Side-chain swaps in a nanobody against a bacterial ASCH domain protein

A lone histidine sits on a loop of the target, a bacterial ASCH domain-containing protein, in a site rich in glutamates and aromatic rings. All structures and binding effects described here are computed, not measured.

Target: MDSKAKNYLERYLATLPQNVREQYRQFDAYHFCADKENADICAELVVKGEKKATAGLVWSYEAEAEPLPEICKLTVITDWNKTPQCIIETTAVEIKSFKDVDSAFALEEGEGDKTLDSWRSEHWKFFSAECEELNKEPSEEMPVVLERFKVVYLGV

Starting nanobody: EVQLVESGGGLVQAGGSLRLSCAASGFTISDEDMGWYRQAPGKQRVVVASISDFGRAGYSNSVKGRFTISRDNAKNTVYLQMNSLKPEDTAVYYCAKRDTVGGFPRRVAPDYWGQGTQVTVSS

Predicted starting complex, target first:
Amino acid sequence: MDSKAKNYLERYLATLPQNVREQYRQFDAYHFCADKENADICAELVVKGEKKATAGLVWSYEAEAEPLPEICKLTVITDWNKTPQCIIETTAVEIKSFKDVDSAFALEEGEGDKTLDSWRSEHWKFFSAECEELNKEPSEEMPVVLERFKVVYLGV
Amino acid sequence: EVQLVESGGGLVQAGGSLRLSCAASGFTISDEDMGWYRQAPGKQRVVVASISDFGRAGYSNSVKGRFTISRDNAKNTVYLQMNSLKPEDTAVYYCAKRDTVGGFPRRVAPDYWGQGTQVTVSS
């Protein structure tokens, strides 16, 4: 974890009672998306409470033996420049085929016009690029992990 | 200078156990994501296990339940405990320091490798 993100996380944890702090077992830090403009937009949407969910390709986790997100994961969301913006806590996790992601999830993810059609178009493009890197074929059955979250810290 | 030195490889019968060690120098492993990878003859190097700077471990499906990655921050050393070894586990095993390259989902790429240690599992 980048040192700025780690320090930011520790400031949040220091505000918590010891018994609450001890319940957290998974920690992460990242920006969303693969480019500066979208990473900064998505971080702002989370801070505003408009983005409450995110989706990832299960194969990308498997490719580096990374554990899937779990409930109570704390993530420092950064902008493109690795500057901490907030901390989110994972509240729900499910795995679905790409074709089975529904309009309720697209609305909760809060990106673009928040429609399922827009969500499918953008995520097909995004996941297809990941599939190419992994030497896999994108398909409607490709497994996606759906993560819902809440903002728990907005400090500076 | 960053260095990773693996040890503990060797010849073992199927069903046996080995413990690999990776001694790191030139950086502090407590701040880094670390991984074990393996390369079987004629195949590409693939991930076996990962451990985050906070100690959370991940495993490839082929070794889950049999292998355990751990770290000793005081010794600046990462371990791979390999139990119930199979002939299919025969490979050169590499320790790697992993850097987070950003993006979502979390992307990591090895940026430093050890020299590797041979593990051979006989039937």

Numbering runs sequentially along each chain, not by an antibody scheme. Each mutant is built on and compared with the baseline, the best design so far, and its swaps are kept only where stated.

Y59I/R98E changes the binder's Tyr59 in CDR2, which grazes target Ala65, and Arg98 in CDR3, which forms salt bridges with target Glu64 and Glu66. This mutant should bind far less avidly than the baseline. No reliable binding arrangement emerges, plausibly because a negative charge now faces two others.

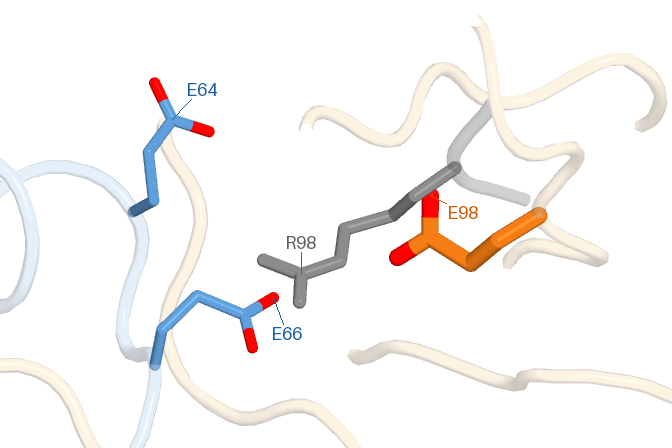
R98E beside target Glu64 and Glu66, with the old side chain gray, the new one orange and target residues blue. Only one of the repeated predictions is pictured each time, with dashes for its possible hydrogen bonds; the text goes by what most predictions agree on, which may be fewer bonds.

Y59R/R107G alters Tyr59 again, along with CDR3's Arg107, which pairs with Glu130 and Glu133 on a target helix. In the models, this appears to compromise binding. Arg59 still only brushes the target, while Gly107 makes no lasting contact, so the lost charge pairs are the likelier cause.

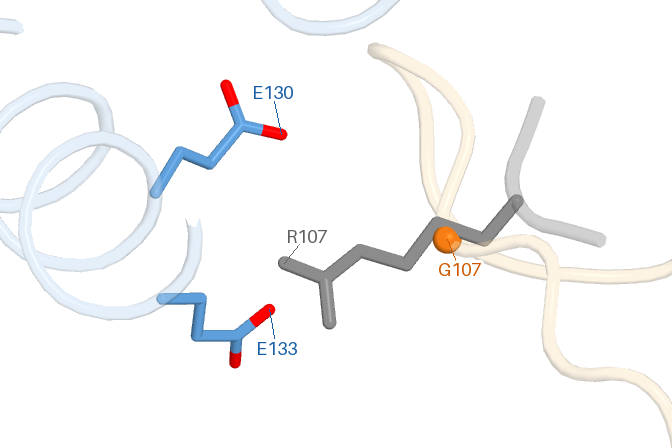
R107G beside target Glu130 and Glu133.

G102N adds a side chain where CDR3 skims target His31. Calculations indicate that it is about neutral toward complex formation. Asn102 rests against that histidine and hydrogen-bonds to it through its own backbone, with no evident benefit.

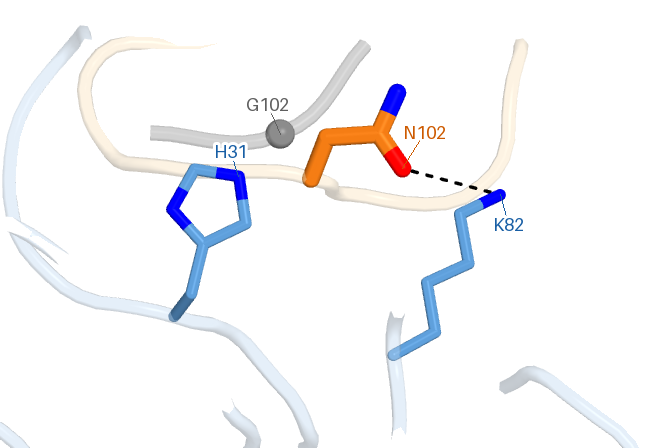
G102N beside target His31 and Lys82.

R56Y/R98G replaces both Arg98 and CDR2's Arg56, which touches target Gln26 and Pro67 and pairs with Glu70. With these swaps, predicted binding would probably be severely compromised. The complex cannot be modelled with confidence. Losing Arg98's charge is a likely contributor, though the swaps are not separated.

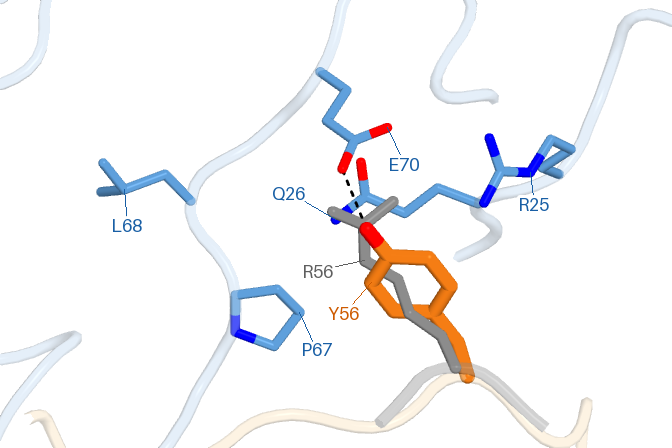
R56Y beside target Gln26, Pro67 and Glu70.

R56Q alone trades that CDR2 arginine for a shorter, neutral amide. The mutant is expected to bind more avidly than the baseline, and replaces it. Gln56 still lies against target Gln26 and Pro67 but gives up the hydrogen bond to Gln26 and the Glu70 salt bridge. These contacts do not explain the gain.

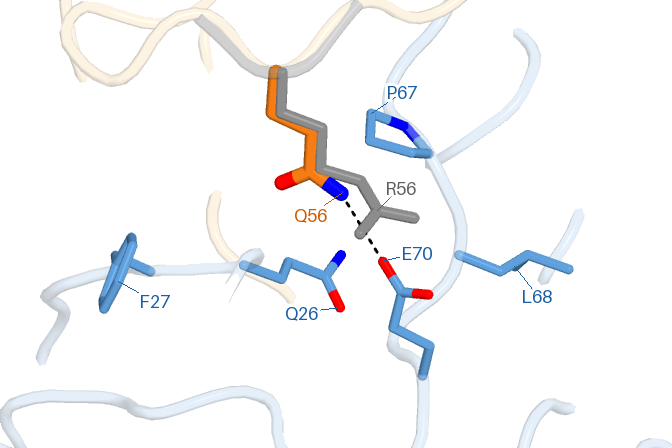
R56Q beside target Gln26, Pro67 and Glu70.

R98K puts lysine where arginine bonds to the backbone of target Glu64 and pairs with Glu66. The swap appears neutral in the models. Lys98 keeps the backbone bond and bridges both glutamates, suggesting that either positive side chain serves.

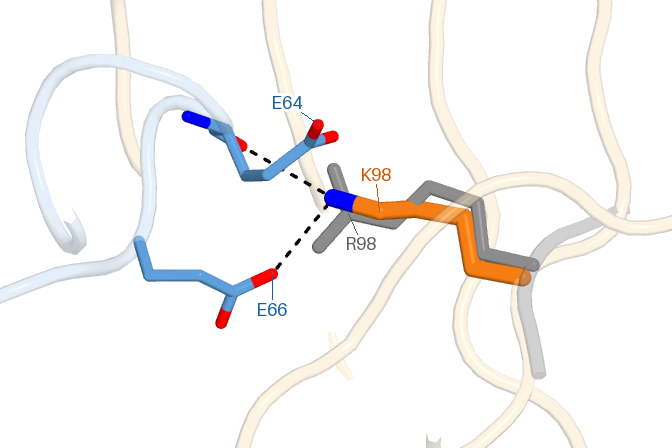
R98K beside target Glu64 and Glu66.

S50F/V108I enlarges CDR2's Ser50, hydrogen-bonded to the backbone of target Ala65, and CDR3's Val108, which leans on target Glu64. Calculations indicate that the pair disfavors complex formation. Phe50 covers target Ala65 through Pro67 but cannot supply the hydrogen bond, and Ile108 hardly reaches Glu64. Either loss could matter.

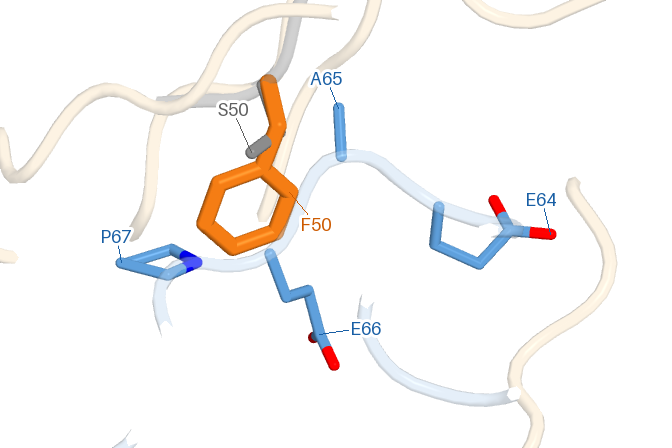
S50F beside target Glu64 through Pro67.

G103S/A109K changes two CDR3 residues: Gly103, lightly touching target His31, Cys33 and Ala34, and Ala109, which has no regular partner. With these swaps, binding is predicted to improve, and both join the baseline. Neither new residue grips the target, but binder Gly102 and Phe104 gain backbone bonds to target His31, while a few contacts elsewhere lapse. The loop may settle better, or lysine may suit the acidic surface.

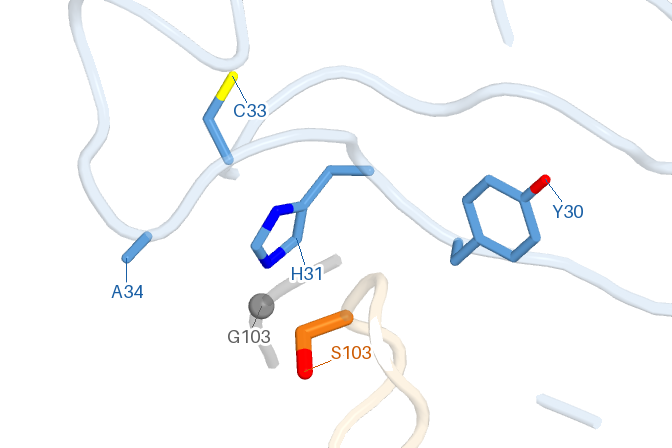
G103S beside target Tyr30, His31, Cys33 and Ala34.

R98H/R106H replaces two CDR3 arginines that pair with target Glu66, the second also with Asp28. The mutant should bind less avidly than the baseline. His98 has no stable contact, while His106 hydrogen-bonds to target Asp28. Histidine, being mostly uncharged, probably cannot make up for the salt bridges.

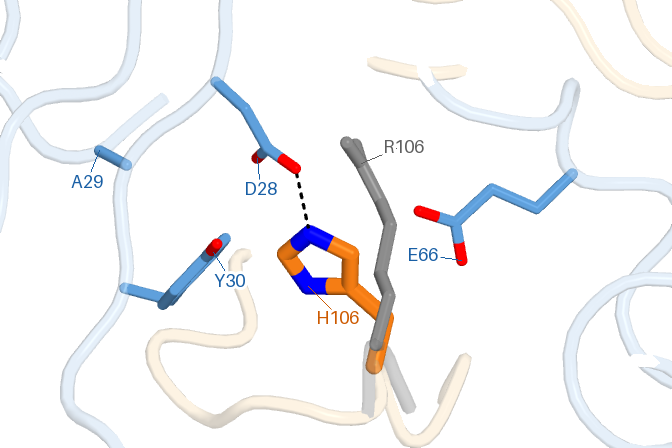
R106H beside target Asp28, Tyr30 and Glu66.

D53M/F104Y changes CDR2's Asp53, which bonds to the backbone of target Met1 and pairs with Lys6, and CDR3's Phe104, nestled among target Tyr30, Phe32, Ala55 and Gly56. The computed effect appears neutral. The binder shifts: Tyr104 meets target Cys33 and Phe126 and hydrogen-bonds to Glu111, while Met53's backbone bonds to target Lys6. New contacts may offset the old.

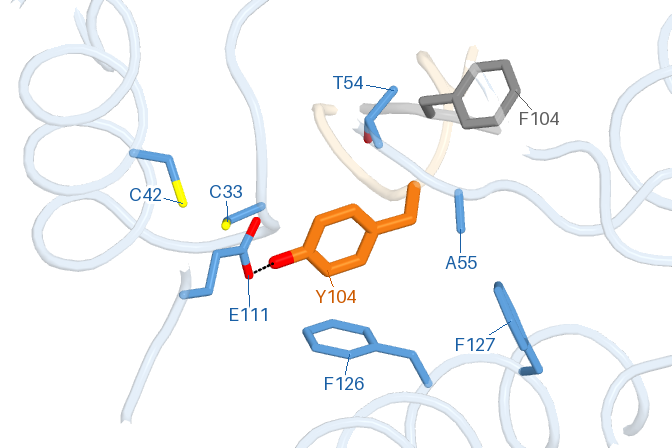
F104Y beside target Cys33, Glu111 and Phe126, with the old binder overlaid on the new pose.

S103W/R106D enlarges Ser103, which grazes target Tyr30 and His31, and reverses the charge facing target Asp28 and Glu66. Calculations indicate that this disfavors the complex. Trp103 reaches target Cys33 and Phe126, but Asp106 finds no partner, probably because those acids repel it.

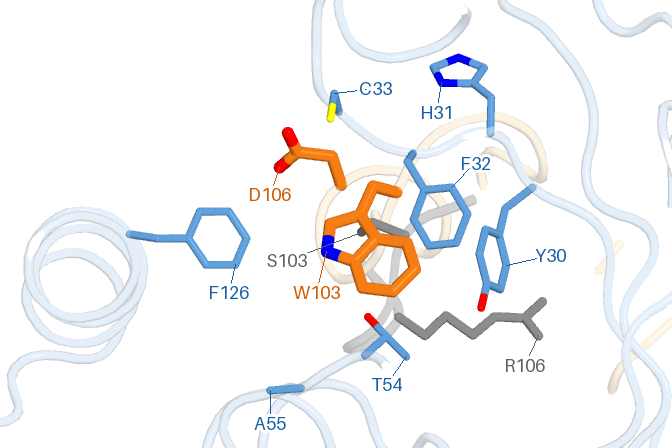
S103W/R106D with target Tyr30, Cys33 and Phe126, the old binder overlaid on the new pose.

G58E/R98N alters CDR2's Gly58, just touching target Ala65 through Pro67, and Arg98, the partner of target Glu64 and Glu66. Predicted binding would probably suffer greatly. Glu58 presses against that target loop and Asn98 disengages. Adding an acid while removing a base likely suits this acidic patch poorly.

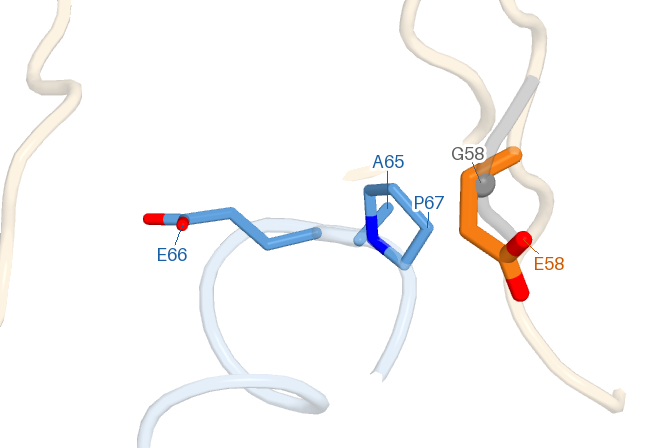
G58E beside target Ala65, Glu66 and Pro67.

V101I lengthens a CDR3 residue in glancing contact with target Lys82. The mutant should bind about as avidly as the baseline. Ile101 is just as peripheral, so its extra carbon presumably buries little.

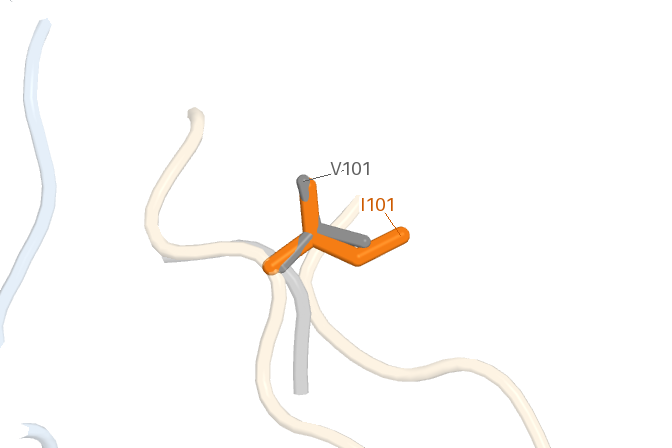
V101I, with no target residue near enough to draw.

F54N/F104G removes two binder rings: Phe54 in CDR2, lying against target Met1, Lys6, Leu9 and Phe27, and Phe104, beside target Tyr30 and Phe32. In the models, this appears to weaken binding. Asn54 retains only target Phe27, and Gly104 only the backbone bond to target His31, pointing to lost hydrophobic packing.

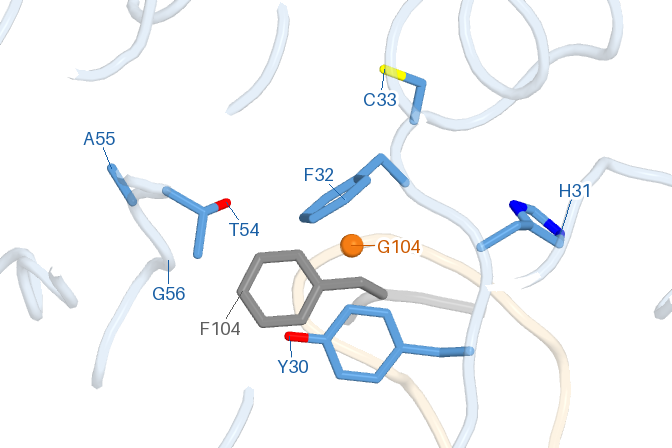
F104G beside target Tyr30, His31, Phe32 and Ala55.

F104G alone strips the CDR3 ring from that same pocket. Calculations indicate that it disfavors complex formation. Gly104 merely skims the target, and the loop's backbone bonds to target His31 disappear. The ring thus seems to matter in its own right.

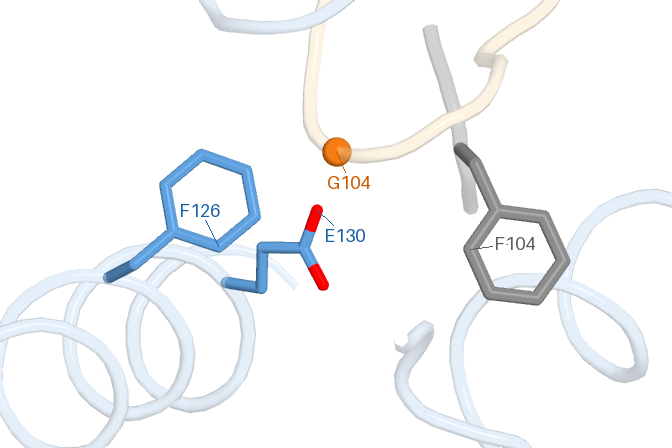
F104G with target Phe126 and Glu130, the old binder overlaid on the new pose.

D53S removes the CDR2 carboxylate that holds target Met1 and Lys6. With this swap, binding is predicted to weaken. Ser53 loses both the hydrogen bond and the salt bridge. That probably explains the drop, whereas Met53 earlier came with a second swap and a shifted pose that may have compensated.

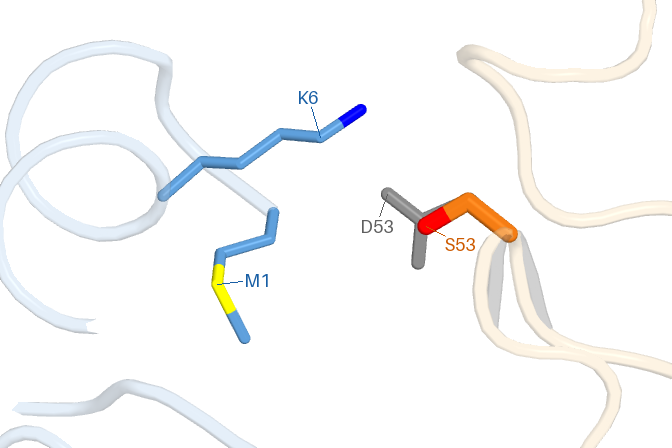
D53S beside target Met1 and Lys6.

S50H/F54M changes CDR2's Ser50, bonded to the backbone of target Ala65, and Phe54, on the patch around target Leu9. This mutant should bind more avidly, and becomes the baseline. His50 bonds to the backbones of target Glu64 and Ala65, while Met54 keeps target Met1, Leu9 and Phe27. Binder Tyr59 and Phe104 gain backbone bonds, though Arg98 loses its hydrogen bond and salt bridge. Added hydrogen bonding with preserved packing may explain the gain, but neither swap is tested alone.

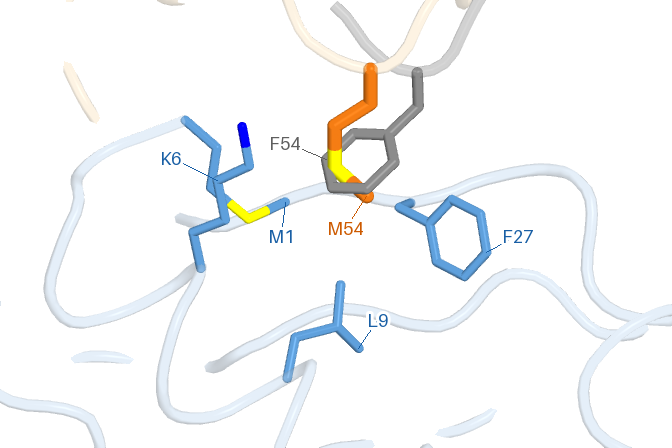
F54M beside target Met1, Lys6, Leu9 and Phe27.

G58P/R106K changes Gly58, near target Ala65 and Pro67, and Arg106, which bridges target Asp28 and Glu66. The pair appears to compromise modelled binding. Pro58 meets target Pro67, Lys106 keeps only the Asp28 salt bridge, and binder His50 loses one hydrogen bond. Lysine may span two acids less well, or proline may strain CDR2.

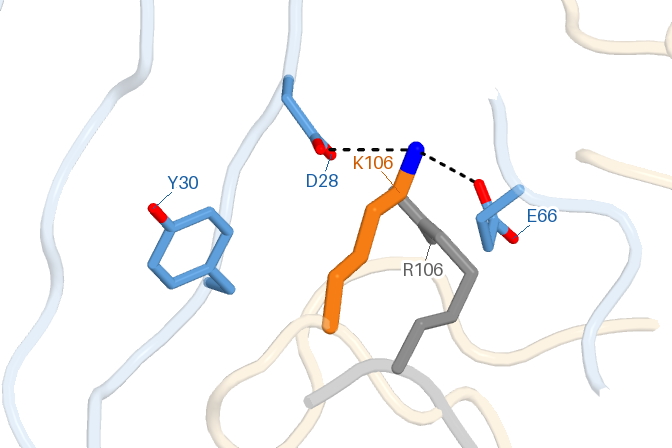
R106K beside target Asp28, Tyr30 and Glu66.

The best design overall carries S50H/F54M/R56Q/G103S/A109K. It is predicted to bind far better than the start, with a confidently modelled interface.

Final nanobody: EVQLVESGGGLVQAGGSLRLSCAASGFTISDEDMGWYRQAPGKQRVVVAHISDMGQAGYSNSVKGRFTISRDNAKNTVYLQMNSLKPEDTAVYYCAKRDTVGSFPRRVKPDYWGQGTQVTVSS

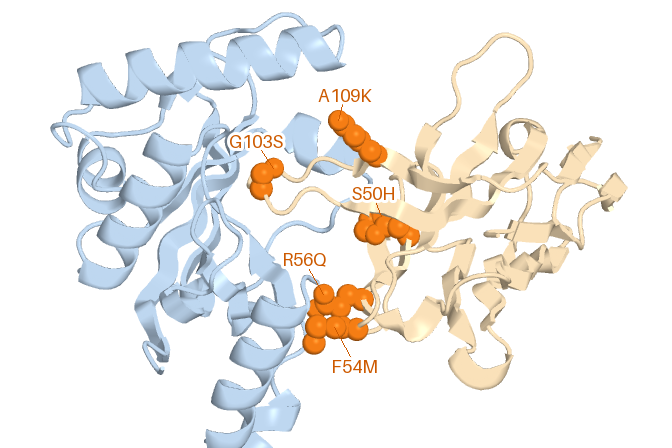
The final complex, with the target pale blue, the binder pale orange and side chains that differ from the start as orange spheres.

Against this target, the predictions favor a positively charged CDR3: Arg106 facing target Asp28 and Glu66, Arg107 facing target Glu133, and arginine or lysine at 98. Every mutant lacking that charge at 98 fares worse, although each carries a second swap and Arg98 has no steady contact in the final model. They also favor an aromatic ring at binder position 104, with phenylalanine fitting among target Tyr30, Phe32 and Ala55 while the loop's backbone pairs with target His31 and Cys33. Binder Ser103 and Lys109 are supported only as a pair.

In CDR2, the predictions favor a hydrogen-bond donor at 50 for the target backbone around Ala65, aspartate at 53 for target Met1 and Lys6, a hydrophobic side chain at 54 for target Leu9 and Phe27, and glutamine over arginine at 56. The modest enlargements at binder positions 101 and 102 offer little. The models argue against placing acids near target Asp28, Glu64 and Glu66, stripping the ring from 104, and giving up the binder's hydrogen bonds at 50 or 53 without a replacement.